A phenylalanine, flanked by tyrosines on the face of a beta sheet, marks the middle of the binding site on the target, a YcxB family protein from Bacillaceae. Lysines and arginines lie around this aromatic patch, and the binder is a nanobody of 122 residues. All structures and binding effects described here are computed rather than measured.

Target sequence: MKGVHIILHQHPYYSVRREIDHFNFEQKKIEQEHWVTLYEDRLVTEEKEYAIEQVFDLSYKMLSARYGFFYLHTTKGVTTLHIKKSPEEFIQKFRTVEKK

Starting nanobody sequence: EVQLVESGGGLVQPGGSLRLSCAASGFTGSIIVTGWFRQAPGQEREFVALIHFSLGFIDYEDSAKGRFTISRDNAKNTVYLQMNSLKPEDTGVYFCAAVAPRPTGSGTDDYWGQGTQVTVSS

Structure prediction before any mutation:
Amino acid sequence: MKGVHIILHQHPYYSVRREIDHFNFEQKKIEQEHWVTLYEDRLVTEEKEYAIEQVFDLSYKMLSARYGFFYLHTTKGVTTLHIKKSPEEFIQKFRTVEKK
Amino acid sequence: EVQLVESGGGLVQPGGSLRLSCAASGFTGSIIVTGWFRQAPGQEREFVALIHFSLGFIDYEDSAKGRFTISRDNAKNTVYLQMNSLKPEDTGVYFCAAVAPRPTGSGTDDYWGQGTQVTVSS
Repeated sequence: MKGVHIILHQHPYYSVRREIDHFNFEQKKIEQEHWVTLYEDRLVTEEKEYAIEQVFDLSYKMLSARYGFFYLHTTKGVTTLHIKKSPEEFIQKFRTVEKK
Repeated sequence: EVQLVESGGGLVQPGGSLRLSCAASGFTGSIIVTGWFRQAPGQEREFVALIHFSLGFIDYEDSAKGRFTISRDNAKNTVYLQMNSLKPEDTGVYFCAAVAPRPTGSGTDDYWGQGTQVTVSS
């Protein structure tokens, strides 16, 4: 399957991870950057991989210029990604793949 | 019943200060983010500030940065907007909004308060 690993587009999203602060015996929150990645046949997040046919729609809402939600509408429900910039380019690219 | 109740608006002179409060009640799940938005007559609602409860992320619109501070009191389930060095351009109705997980499934729902008037005028 040549071309299956070609990245068509990526978009960053964010989560929090808790780590133990060994010097203070406290948990601290560390923001982590991840990528949602579009291939010709699939959409991949840190936690899951979806075949294109499993993704019915992509939508988003920006609360500010620097923060919003990116919604993946899938056969397994709505996955909500926390984003810091508009995913319009990702969505436009997805629509070209979805039409196939 | 889910409610967001704003308070603390009023009339103030340029350079003055106001503290807005947003008291949340009736949420069954954890609020993800709470924010403040404002709307002047004849204009679209604009983002002012937000605080993300789990990420710890705070953001402000550019003109508010350095003048406004958003904060949270978990014990009172209340989010505050301290507004200092107020300008006539800050005049408008200030709305509290919250985003929380949908109780019956996946995804999120948005909740809005009724708004509180802020008027900055000499």

Residues are numbered sequentially along each chain, not by an antibody scheme. At the start, the binder's Ile32 and Val33 in CDR1 and Val99 in CDR3 gather around target Phe69. CDR2 covers target Tyr67 and Arg66, while CDR3 also reaches target Lys61, Tyr71 and Val78. Each round edits the working design, meaning the best nanobody so far, and is judged against it.

As a result of Ile32Ser in round 1, predicted affinity decreases sharply. The CDR1 isoleucine rests against target Phe69, and with serine the model finds no reliable binding pose. A small polar side chain probably leaves the ring without enough nonpolar cover.

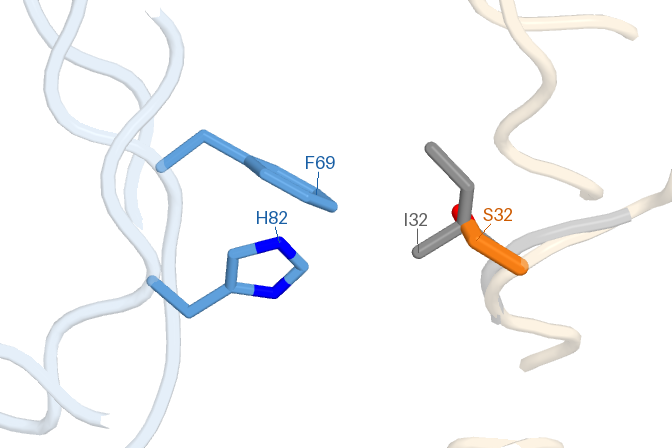
Ile32Ser beside target Phe69 and His82, with the old side chain gray, the new one orange and target residues blue. These views use one predicted model apiece and draw its polar contacts as dashes; some don't hold up in repeat predictions, and the text doesn't count them.

Under Val33Tyr/Val99Met in round 2, computed affinity for the target goes down steeply. Both valines touch target Phe69, and the variant cannot be placed with confidence. Larger side chains may crowd the ring, though neither edit is tested alone.

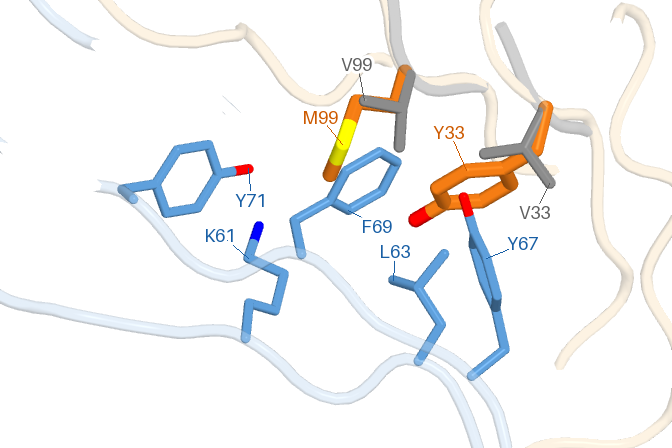
Val33Tyr/Val99Met laid onto the earlier pose, near target Leu63, Tyr67 and Phe69.

When Asp59Asn is modeled in round 3, the complex is strongly destabilized. This CDR2 aspartate hydrogen-bonds to target Ser64 and forms a salt bridge with target Arg66. Asparagine has nearly the same shape but no charge, which suggests that the charge matters, although the variant's pose is uncertain.

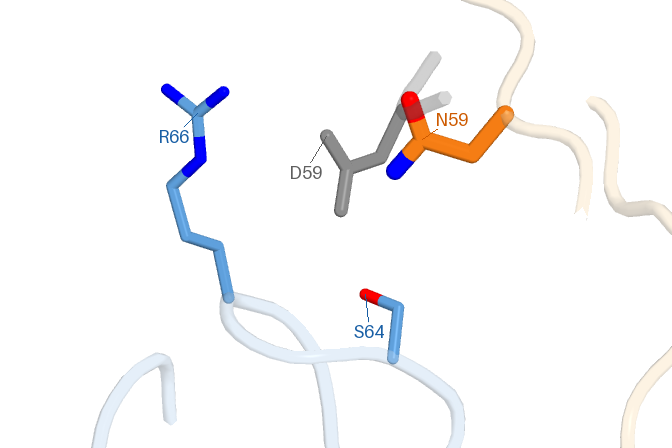
Asp59Asn with target Ser64 and Arg66.

Round 4's edit, Leu55Ile, is predicted to be affinity-reducing. The CDR2 leucine lies against target Ser15 and Val16, and the variant yields no dependable pose. Isoleucine is just as large but branches nearer the backbone, so shape is the likely difficulty.

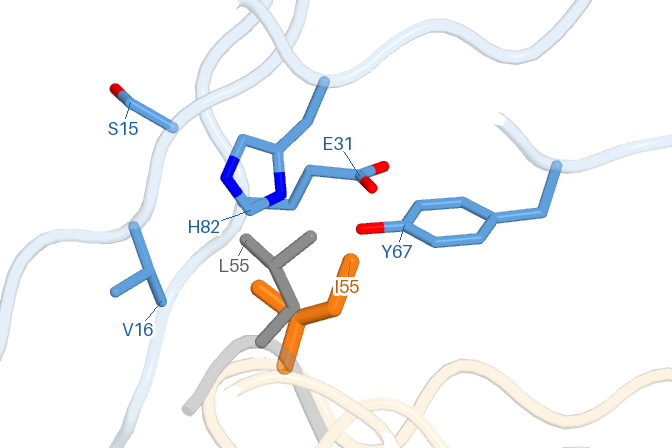
Leu55Ile with target Ser15, Val16 and Glu31.

The binder with Phe57Asp, in round 5, is expected to bind less avidly than the working design. The CDR2 ring leans on target Tyr67 and Lys84. Aspartate could in principle pair with the lysine, but no convincing pose emerges, and losing nonpolar contact with the tyrosine plausibly costs more.

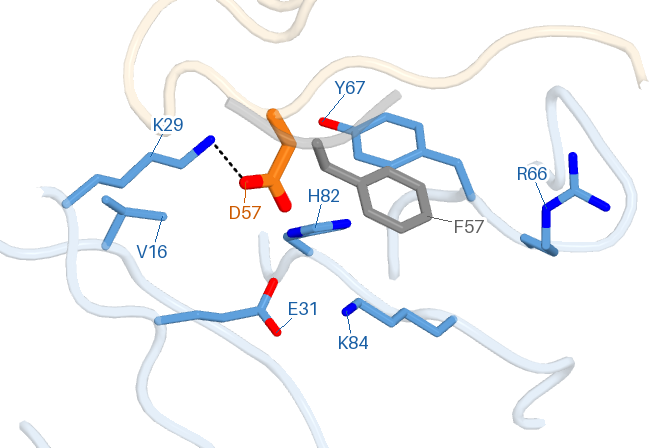
Phe57Asp with target Arg66, Tyr67 and Lys84.

From what the model says, Ile32Tyr in round 6 likely enhances binding. Tyrosine keeps the contact with target Phe69 and extends to target His82, which no longer packs against binder His52. The broader aromatic surface may account for the gain. This variant replaces the starting sequence as the working design.

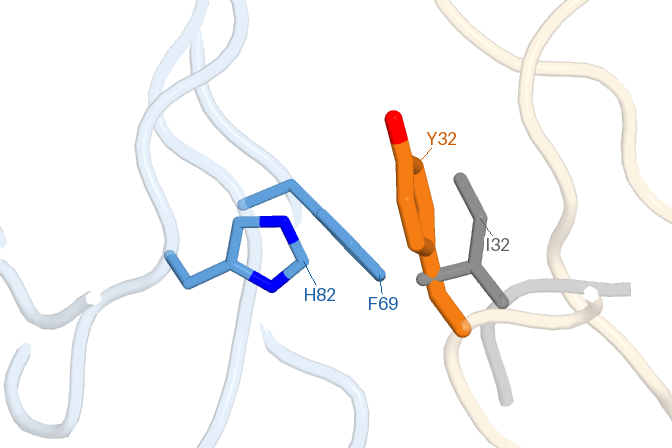
Ile32Tyr with target Phe69 and His82.

As a result of Leu50Phe/Leu55His in round 7, modeled affinity decreases greatly. In the working design's CDR2, Leu50 meets target Tyr67, and Leu55 spans target Tyr14, Ser15, Val16 and Glu31. Rigid rings may fit these spaces poorly, but the variant has no trustworthy pose and the effects cannot be separated.

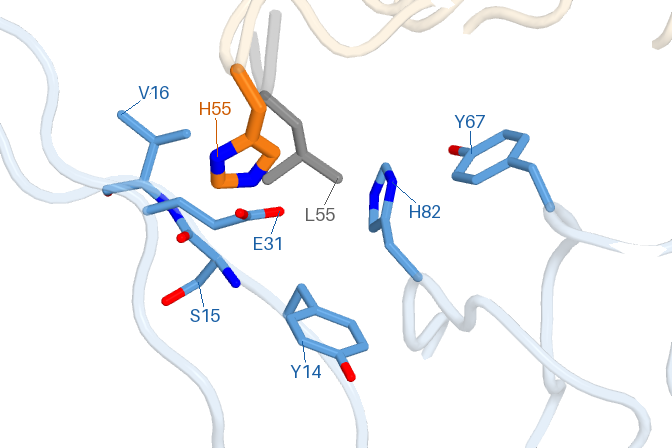
Leu55His laid onto the earlier pose, near target Tyr14, Ser15, Val16 and Glu31.

Under Ser54Glu in round 8, predicted affinity goes up. The CDR2 serine only grazes target Val16 and Lys29, whereas glutamate forms salt bridges with target Arg18 and Lys29. Its added length and negative charge appear well matched to this basic patch, and the edit is carried forward.

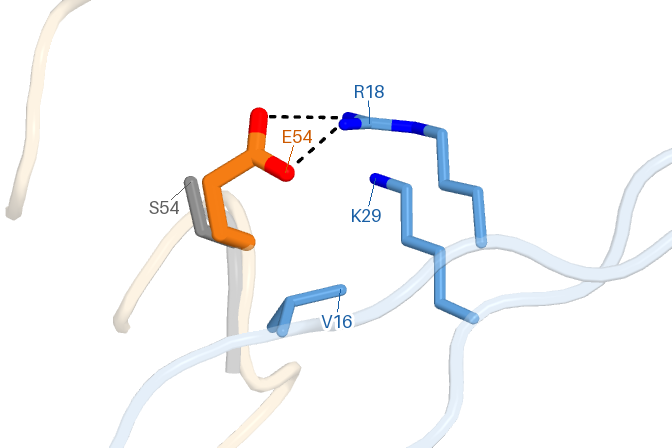
Ser54Glu with target Val16, Arg18 and Lys29.

When Thr108Pro is modeled in round 9, the complex is markedly destabilized. Proline preserves the threonine's packing against target Tyr71 and Thr80 but loses its hydrogen bond to the tyrosine. Binder Ser106 also loses its bond to the backbone of target Val78, so proline's constrained backbone may distort this stretch of CDR3.

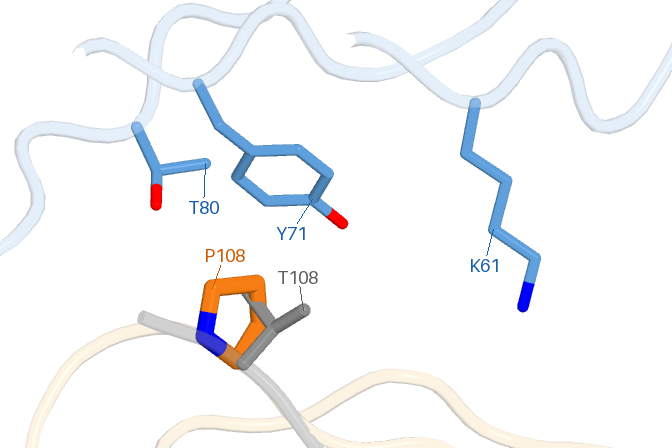
Thr108Pro with target Lys61, Tyr71 and Thr80.

The prediction for Phe57Val/Asp59Phe in round 10 is strongly affinity-reducing. Binder Phe57 contacts target Arg66, Tyr67 and Lys84, while binder Asp59 holds target Ser64 and Arg66. The variant's placement is unresolved. Removing the charge at 59 could explain the loss, as in round 3, but the smaller valine may contribute.

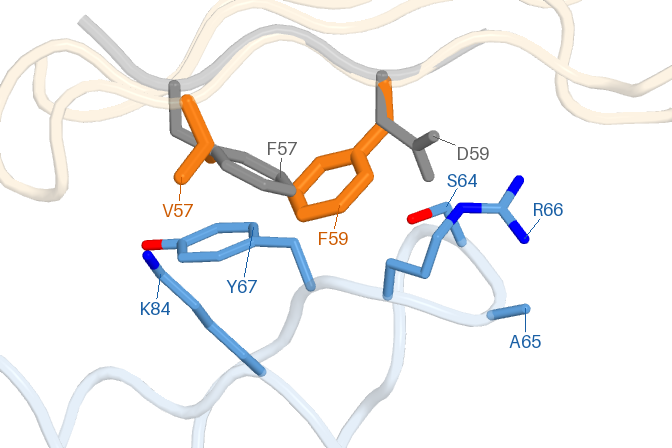
Phe57Val/Asp59Phe laid onto the earlier pose, near target Ser64, Arg66, Tyr67 and Lys84.

In round 11, the binder with His52Trp/Thr108Asp is expected to bind far less avidly than the working design. In CDR2, tryptophan keeps a hydrogen bond to target His82 and adds packing there and on target Tyr14, but gives up histidine's bond to target Tyr67. Binder Asp108 bonds to target Thr80 and leaves target Tyr71. Binder Leu55 and Phe57 also lose touch with target Tyr14 and Arg66, respectively. The lost bonds to the tyrosines may outweigh the new contacts.

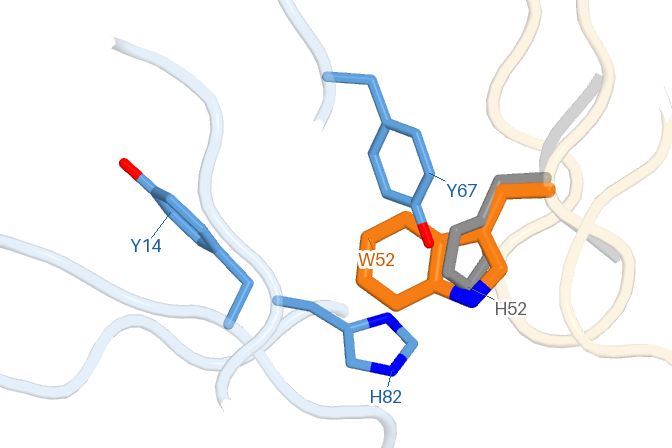
His52Trp with target Tyr14, Tyr67 and His82.

According to the model, Asp59Asn in round 12, now alongside binder Tyr32 and Glu54, likely diminishes binding severely. This time the contacts can be read: asparagine still lies against target Arg66, but the salt bridge and the hydrogen bond to target Ser64 are gone. Gains elsewhere apparently do not make the carboxylate dispensable.

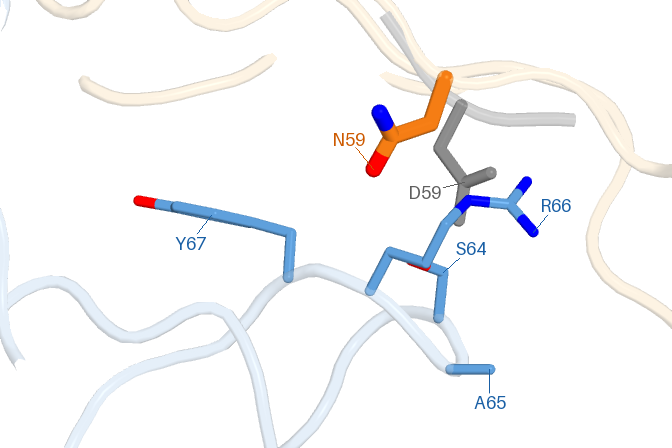
Asp59Asn with target Ser64, Ala65, Arg66 and Tyr67.

As a result of Gly107Ser in round 13, computed affinity decreases sharply. The CDR3 glycine just brushes target Val78 and Thr80, and serine packs against the valine, so the contacts do not explain the loss. The loop may need a backbone shape that glycine adopts more easily.

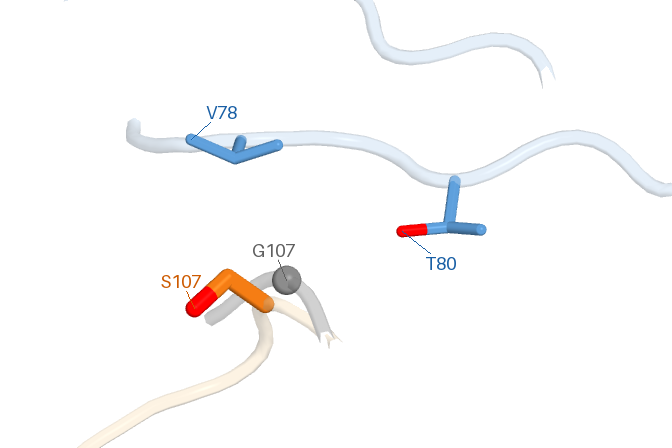
Gly107Ser with target Val78 and Thr80.

Under His52Asp/Phe57Ile in round 14, predicted affinity goes up. Aspartate retains the hydrogen bond and packing with target Tyr67 but drops the bond to target His82. Isoleucine stays on the same tyrosine while releasing target Arg66 and Lys84. These contacts do not explain the gain, though they suggest that the tyrosine is the partner worth keeping. Both edits enter the working design, with neither credited alone.

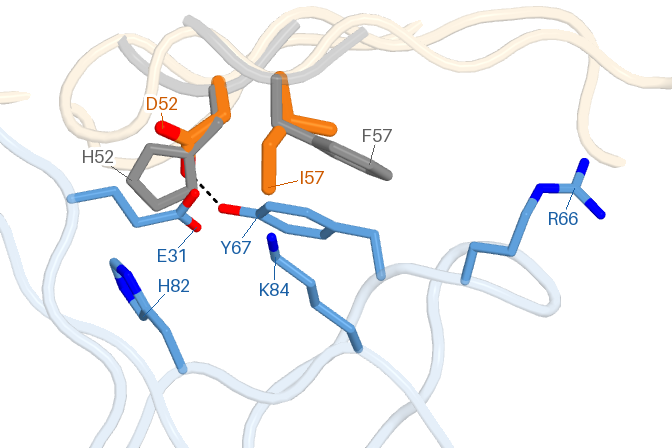
His52Asp/Phe57Ile with target Arg66, Tyr67, His82 and Lys84.

When Asp110Phe is modeled in round 15, the complex is greatly destabilized. The CDR3 aspartate forms a salt bridge with target Lys61, whereas phenylalanine merely packs against that lysine and target Leu63. Binder Tyr32, Val33 and Asp59 also lose packing with target Phe69, Leu63 and Arg66, respectively. Besides removing a charge pair, the ring may shift the whole binder.

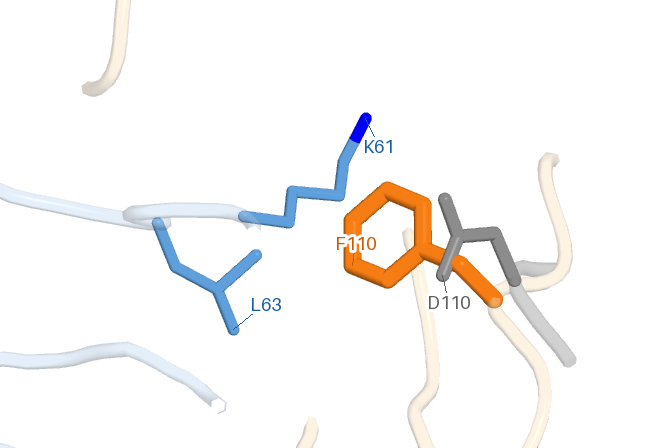
Asp110Phe with target Lys61 and Leu63.

Round 16's pair, Tyr32Ile/Ser106Gly, is predicted to be affinity-enhancing. The restored isoleucine touches target Phe69, as the tyrosine does. Glycine gives up serine's hydrogen bond to the backbone of target Val78, but binder Gly105 now bonds to that valine backbone to backbone, and the backbone of binder Gly107 bonds to target Thr80. A more flexible CDR3 may settle closer to the strand, although neither edit is isolated here. Both are carried forward.

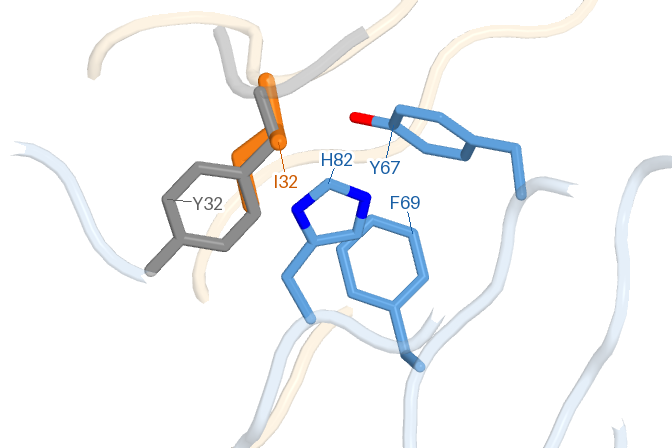
Tyr32Ile with target Tyr67, Phe69 and His82.

The binder with Val33Leu/Leu50Tyr, in round 17, is expected to bind much less avidly than the working design. Binder Val33 nestles among target Leu63, Tyr67 and Phe69, and binder Leu50 shares the first two. Both replacements are larger and no reliable pose results, which suggests an overfilled core.

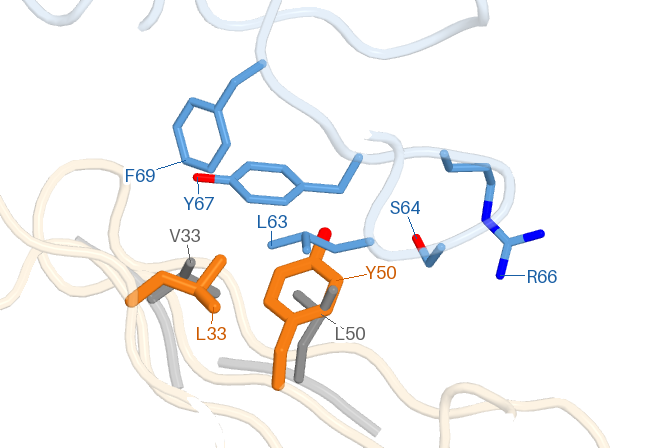
Val33Leu/Leu50Tyr with target Leu63, Tyr67 and Phe69.

The best design overall is the one from round 16. It differs from the start by His52Asp/Ser54Glu/Phe57Ile/Ser106Gly and is predicted to bind far better, with a confidently modeled interface.

Final nanobody sequence: EVQLVESGGGLVQPGGSLRLSCAASGFTGSIIVTGWFRQAPGQEREFVALIDFELGIIDYEDSAKGRFTISRDNAKNTVYLQMNSLKPEDTGVYFCAAVAPRPTGGGTDDYWGQGTQVTVSS

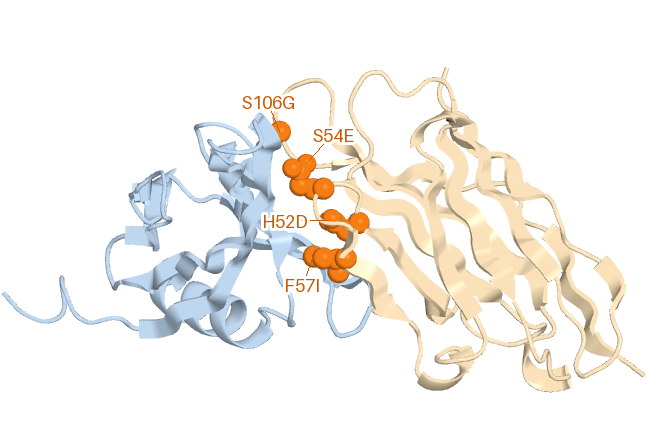
The whole final complex, with the target pale blue, the binder pale orange and side chains that differ from the start as orange spheres.

For this target, the predictions favor a compact nonpolar core. Binder Val33, Leu50, Ile57 and Val99, supported by framework Phe37 and Phe47, cover the patch formed by target Leu63, Tyr67 and Phe69. Binder position 32 accepts isoleucine or tyrosine, and position 55 prefers leucine to isoleucine.

Around that core, they favor acidic side chains facing the target's basic ones: binder Glu54 at target Arg18 and Lys29, binder Asp59 at target Arg66, and binder Asp110 at target Lys61. They also favor hydrogen bonds from binder Asp52 and Thr108 to target Tyr67 and Tyr71, and glycines at binder positions 105 to 107, where the backbone runs along target Val78 and Thr80.

The changes to avoid, by these predictions, are removing the binder's charge at 59 or 110, putting a small polar residue at 32 or 57, and introducing serine at 107 or proline at 108. Extra bulk at 33, 50 and 99 also fares poorly, though that evidence comes only from paired edits.